# Design review: a minibinder for ribosomal protein bS6

The binder covered the β-sheet face and an adjoining loop of bS6, a protein of the bacterial small ribosomal subunit. This surface mixes nonpolar side chains with charged and hydrogen-bonding groups. All structures and binding effects described here were inferred by computation, not measured.

Target sequence: MTKGGKMLNKYESMVVITPTLSEENAKKENESIKDFIKKNGGEILNSDEWGKKRLAYQINKFKEGYYFINYFTLDSTKLTKLDRFYKLHEYVIRNNILTK

Starting minibinder, 94 residues: SPKLSDKELDRAADQMVRSDGGPYSEEERQVYKELFRGFNGVSLKELKKISSDWEKTTKLVEKILRSRGISPSALSPDSQQFALMNFIMVMQNQ

This is the structural model for those sequences.
Amino acid sequence: MTKGGKMLNKYESMVVITPTLSEENAKKENESIKDFIKKNGGEILNSDEWGKKRLAYQINKFKEGYYFINYFTLDSTKLTKLDRFYKLHEYVIRNNILTK
Amino acid sequence: SPKLSDKELDRAADQMVRSDGGPYSEEERQVYKELFRGFNGVSLKELKKISSDWEKTTKLVEKILRSRGISPSALSPDSQQFALMNFIMVMQNQ
Repeated sequence: MTKGGKMLNKYESMVVITPTLSEENAKKENESIKDFIKKNGGEILNSDEWGKKRLAYQINKFKEGYYFINYFTLDSTKLTKLDRFYKLHEYVIRNNILTK
Repeated sequence: SPKLSDKELDRAADQMVRSDGGPYSEEERQVYKELFRGFNGVSLKELKKISSDWEKTTKLVEKILRSRGISPSALSPDSQQFALMNFIMVMQNQ
């Protein structure tokens, strides 16, 4: 019997993926992020692909990036895991997670 | 399109700053809050149009900051762009 005490909160997250990937591979990386959320008990409510956008200035060697927006539920105790997943991700060059 | 209260805008801006993981001073956090309040005065359709052009983004942000007594140099252009895109994300999800 599953304890019914977990509170799934709603989140929205912007992820910027390196332009060194093809658009197809950048999409696969965002699918991997969505799979990580689901593996941790979350649900993907919506996912938007804003496409490749020119950055305001070059950060290191990147002048552009692929922008993805994910809307999801997740147990708040798992946010640290998601944040760490982003920070350790080779292809995620910028991110945030906001509580709805 | 529904608008957020100042409290809701301040929370969204603060969450963006904290989640971005950079070392932000309290003064920088306040600048983001004022910027979100300023963005809230512009239609979402117009903001989306502006966001596709970083020079237009910079001009909008500078106009907002100057109107609130804040130097445009308070935020780098990259931070200005990120803030606008995050505001649009927040407003699209209502």

Each variant was made from the incumbent, the best design at that point, and compared with it.

## The last strand and the flanks of the site

Predicted affinity after Q15F and Q81M stood far below that of the starting design. The binder's Gln15, in helix 1, had hydrogen-bonded to target Thr99, and its Gln81, in helix 5, to the backbone of target Arg54 and Ala56. Neither replacement could supply those bonds, a plausible cause, but the variant could not be placed reliably on the target.

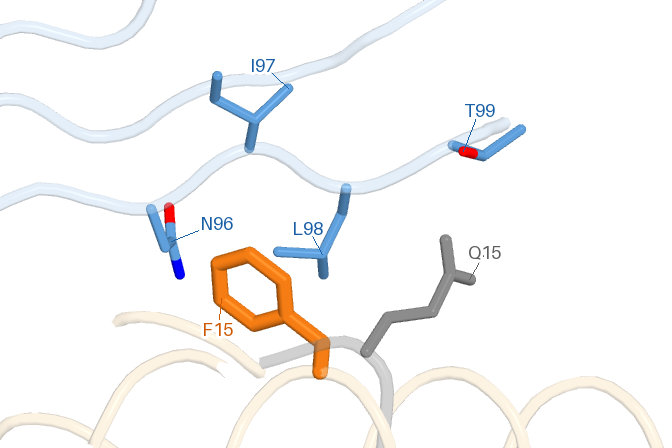
Q15F overlaid on the earlier pose, with the old side chain gray, the new one orange, and target Asn96, Ile97, Leu98 and Thr99 blue. These views use one predicted model apiece and draw its polar contacts as dashes; the text counts only contacts that most of the models share.

The combination of Q15S, S52D and T58L was worth a look, because it improved predicted binding. The binder's Ser15 still touched target Leu98 but gave up the bonds to Thr99. Its Asp52 formed a new salt bridge with target Lys53, its Asp78 gained contact with target Ile59, and its position 58 still made no steady contact. Charge pairing may have helped, though no swap was isolated. All three were carried forward.

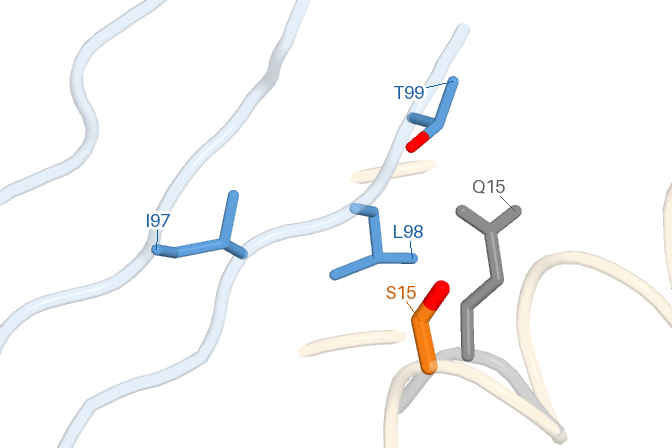
Q15S beside target Ile97, Leu98 and Thr99.

## The middle of the sheet

Where M89V was made, modelled affinity fell sharply. The binder's Met89 had reached from helix 5 to target Glu12, Ser13, Met14, Trp50, Ile69 and Leu98. Short, branched valine probably could not fill that space, and no dependable complex emerged.

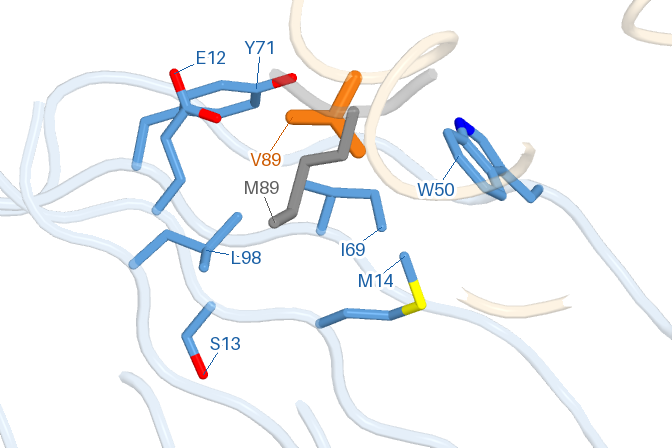
M89V among target Glu12, Met14, Trp50, Ile69 and Leu98.

The M89Q variant seemed, in the prediction, to bind far less strongly than the incumbent, and its placement was uncertain. Glutamine has nearly methionine's reach, so length alone appeared insufficient. Burying a polar amide against target Met14, Ile69 and Leu98 was probably costly.

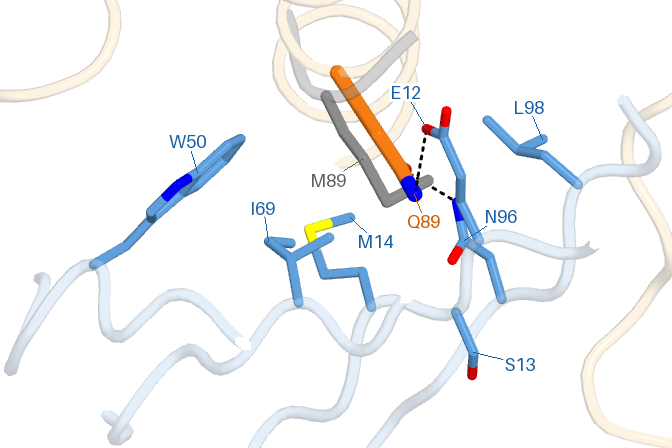
M89Q among target Met14, Trp50, Ile69, Asn96 and Leu98.

## The loop beside the sheet

Computed affinity after P77M stood about level with that of the incumbent. The binder's Pro77 had only grazed target Ala56. Methionine lay against target Gln58, while binder Asp78 lost target Ile59, perhaps an even trade. The swap was not kept.

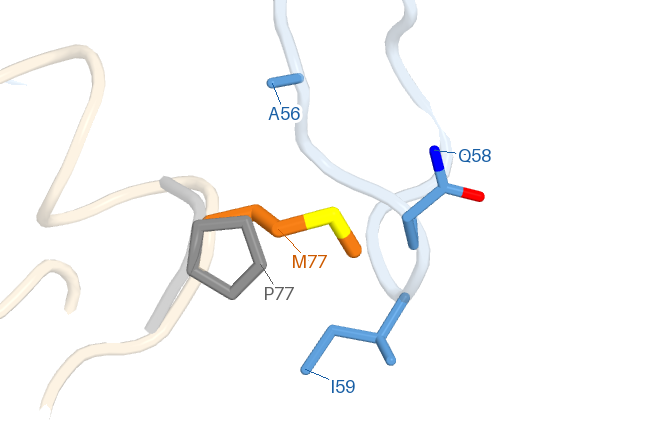
P77M near target Ala56, Gln58 and Ile59.

The pair S19L and W54L merited a look, because it improved modelled binding. The binder's Leu19 rested against target Ile59 and Arg94, where serine had just brushed Arg94. Its Leu54 kept tryptophan's contacts with target Arg54 and Ala56, though not Leu55. Among other adjustments, binder Gln92 gained a hydrogen bond to target Asp48. This comparison could not divide the credit, and both swaps entered the incumbent.

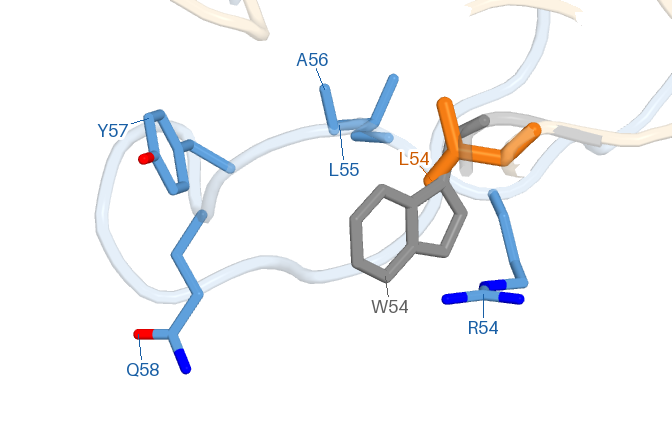
W54L alongside target Arg54, Leu55, Ala56, Tyr57 and Gln58.

## Helix 5 and its surroundings

Where R11K, P77E and N93H were made, predicted affinity slipped. The binder's Lys11 gained a hydrogen bond to the backbone of target Thr99, and its Glu77, like proline, scarcely met target Ala56. Its His93 left target Glu12 and hydrogen-bonded to Asn46 and Tyr71. These contacts did not readily explain the decline, and the variant was dropped.

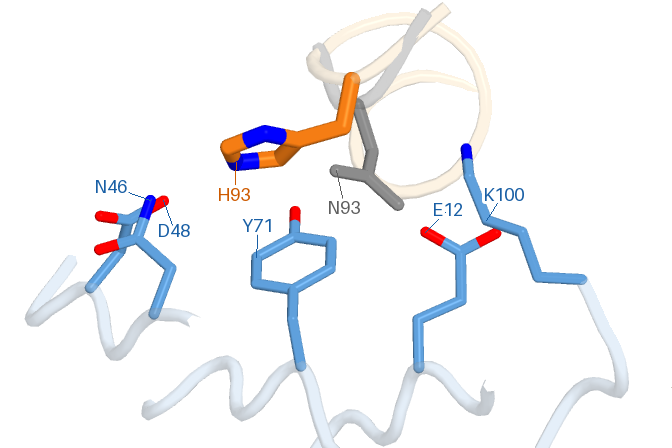
N93H near target Glu12, Asn46, Tyr71 and Lys100.

The variant with R11H, L54Q and M89R appeared, by computation, to bind far less strongly than the incumbent. It gave no trustworthy arrangement with the target. Arginine put a charge where binder Met89 had met largely nonpolar groups, a likely cause given the single swaps there. Losing the binder's leucine against target Arg54 and Ala56 may have contributed.

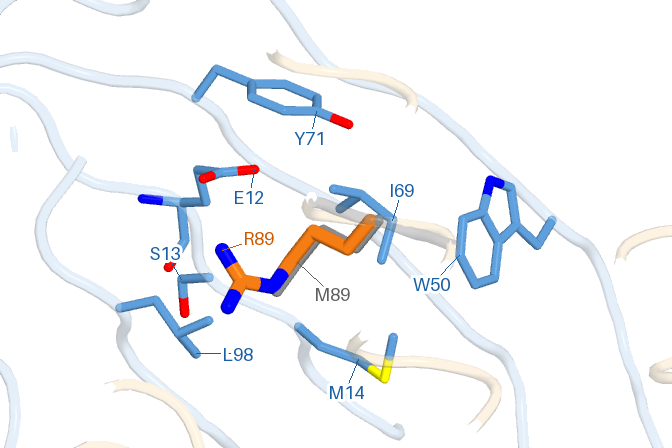
M89R overlaid on the earlier pose, among target Glu12, Met14, Trp50, Ile69 and Leu98.

Expected affinity after M85T, N86M and V90K stood far below that of the incumbent, with no reliable model of the complex. The binder's Met85 had nestled among target Met14, Trp50, Lys53 and Tyr67, its Asn86 had hydrogen-bonded to target Asn96, and its Val90 had skimmed target Glu12 and Leu98. Shorter reach, a lost amide or an added charge could each have been responsible.

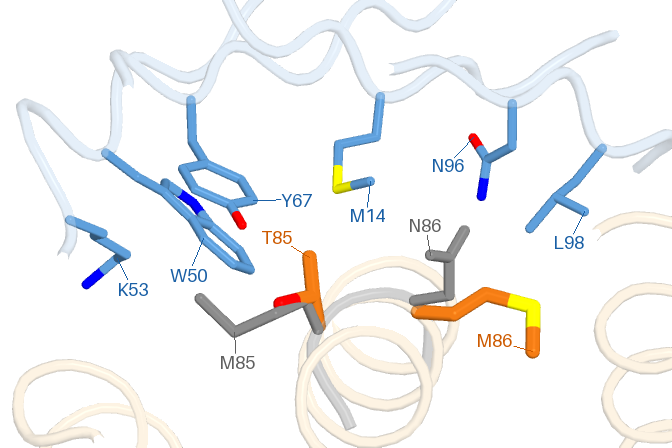
M85T and N86M facing target Met14, Trp50, Tyr67 and Asn96.

## Helix 1 along the last strand

L19S was worth a look, because it improved predicted binding. The restored serine touched target Arg94 without leucine's contact to Ile59, so the contacts offered no clear reason. The swap was kept, leaving W54L as the only difference from the incumbent that preceded S19L and W54L. That pair's gain could therefore be credited to binder Leu54.

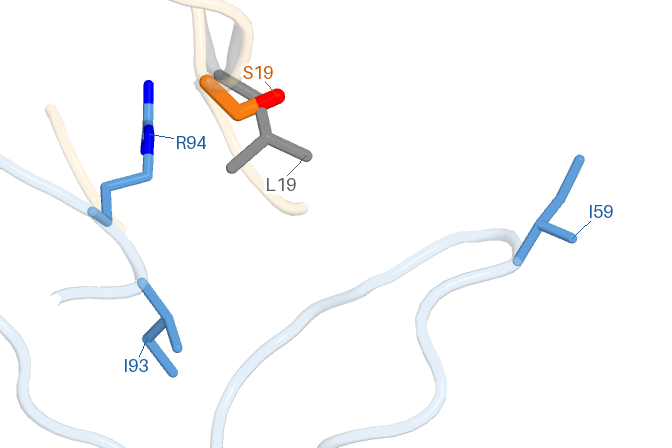
L19S near target Ile59, Ile93 and Arg94.

Where A12M was made, computed affinity climbed steeply. The binder's Ala12 had hardly reached target Leu98, whereas methionine settled against it, probably burying more nonpolar surface. Nearby, binder Ser15 gained a hydrogen bond to target Asn96, binder Ser19 moved from target Arg94 to Asn96, and binder Asp20 formed a salt bridge with Arg94. Backbone hydrogen bonds from binder Val17 and Met89 were lost, a cost apparently outweighed. This variant became the incumbent.

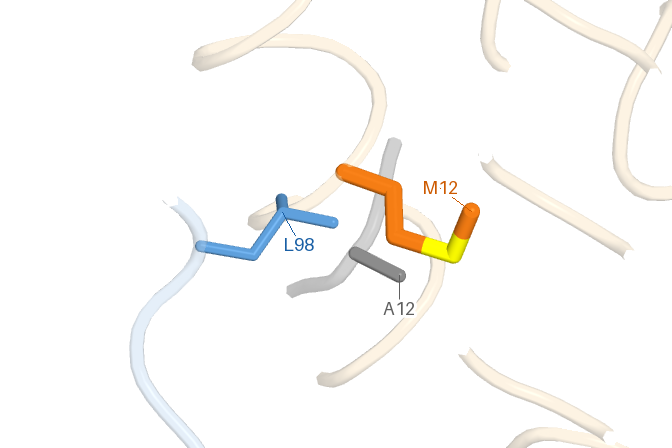
A12M beside target Leu98.

## The loop rim and the adjoining sheet

The L54A and N86V variant seemed, as modelled, to bind far less strongly than the incumbent. The binder's Ala54 touched target Leu55 instead of Arg54 and Ala56, and its Val86 lost hold of target Asn96. The whole binder shifted, and the salt bridges from its Asp20 and Glu55 to target Arg94 and Arg54, respectively, disappeared. Either swap could have unseated it.

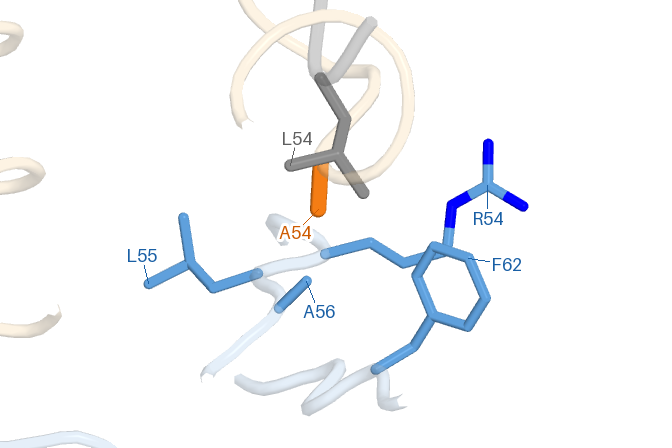
L54A near target Arg54, Leu55, Ala56 and Phe62.

Predicted affinity after N86R stood far below that of the incumbent, and the binding geometry was unresolved. The binder's Asn86 had hydrogen-bonded to target Asn96. Arginine can also donate hydrogen bonds, but is longer and charged. A need for a compact polar partner would fit this result and the earlier variants carrying methionine or valine here.

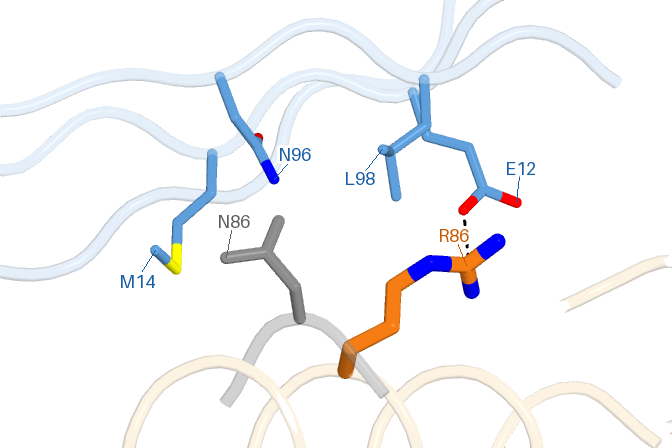
N86R among target Glu12, Met14, Asn96 and Leu98.

The pair E55V and Q81Y merited a look, because it greatly impaired modelled binding. Valine removed the salt bridge to target Arg54. Tyrosine lay against target Leu55 and Tyr67 but lacked glutamine's bonds to the backbone of Arg54 and Ala56, and binder Leu54 lost both residues too. The added aromatic contact apparently could not make up for these losses.

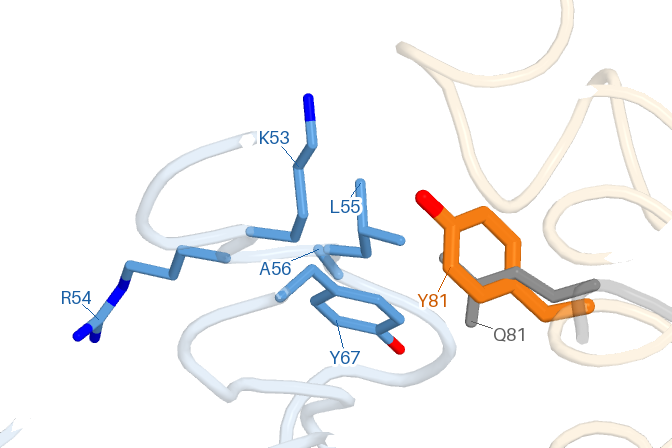
Q81Y beside target Arg54, Leu55, Ala56 and Tyr67.

Where L54F, M85W and N93R were made, expected affinity dropped sharply. The binder's Trp85 kept methionine's partners and added target Leu55. However, its Phe54 and Glu55 both lost target Arg54, and its Arg93 lacked the earlier backbone hydrogen bond to target Lys100. Extra bulk may have disturbed the fit, though no single swap could be blamed.

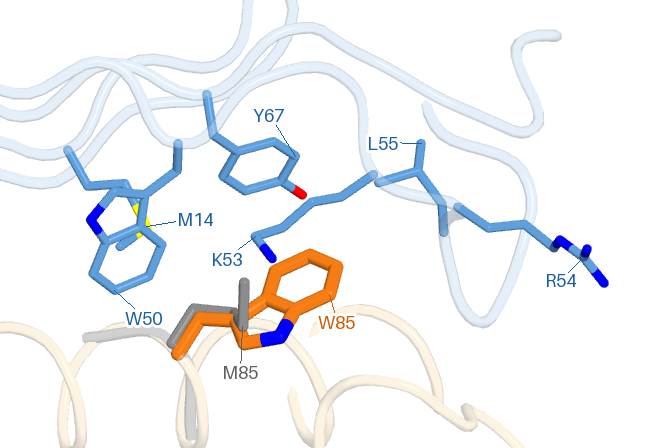
M85W among target Met14, Trp50, Lys53, Leu55 and Tyr67.

The variant with R11L, D78N and M89G appeared, in the prediction, to bind far less strongly than the incumbent, and could not be positioned with confidence. The binder's Arg11 had been peripheral, but D78N removed a charge paired with target Arg94, and M89G removed the side chain that spanned the sheet. Earlier results suggested that the latter could suffice.

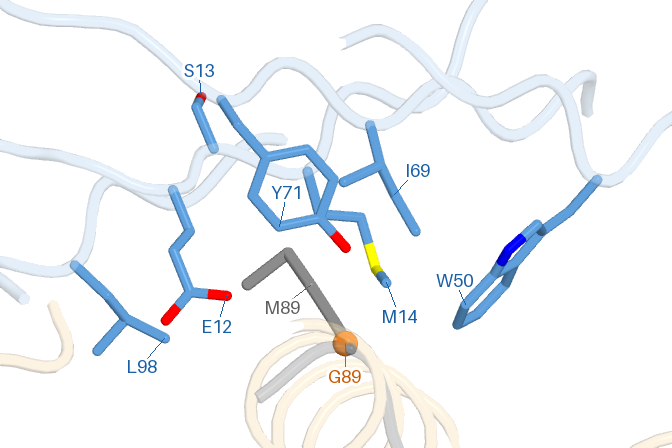
M89G overlaid on the earlier pose, among target Glu12, Met14, Trp50, Ile69 and Leu98.

## The whole interface

The best design carried A12M, Q15S, S52D, W54L and T58L, and its predicted binding was far better than that of the start.

Final sequence: SPKLSDKELDRMADSMVRSDGGPYSEEERQVYKELFRGFNGVSLKELKKISDDLEKTLKLVEKILRSRGISPSALSPDSQQFALMNFIMVMQNQ

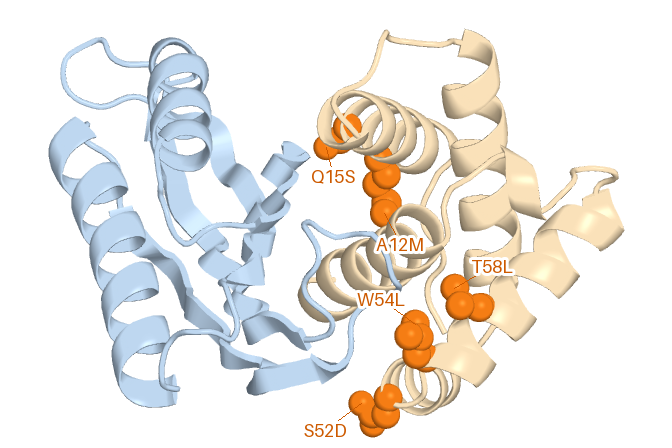
The final complex, with the target pale blue, the binder pale orange and side chains that differ from the start as orange spheres.

The predictions favored long, flexible, nonpolar side chains on the sheet: binder Met89 against target Met14, Trp50, Ile69 and Leu98, and binder Met12 against Leu98. They also preferred leucine to tryptophan at binder position 54, serine to leucine at 19, and the compact amide of Asn86 opposite target Asn96.

Support for other positions came only from combined swaps. It favored binder Met85 near target Trp50 and Tyr67, binder Gln81 bonded to the backbone of target Arg54 and Ala56, and acidic residues at binder positions 52, 55 and 78 facing target Lys53, Arg54 and Arg94.

The predictions argued against a short, polar or charged residue at binder position 89, against arginine at 86 and, less certainly, against trading the amides at 81 and 86 for nonpolar or aromatic bulk.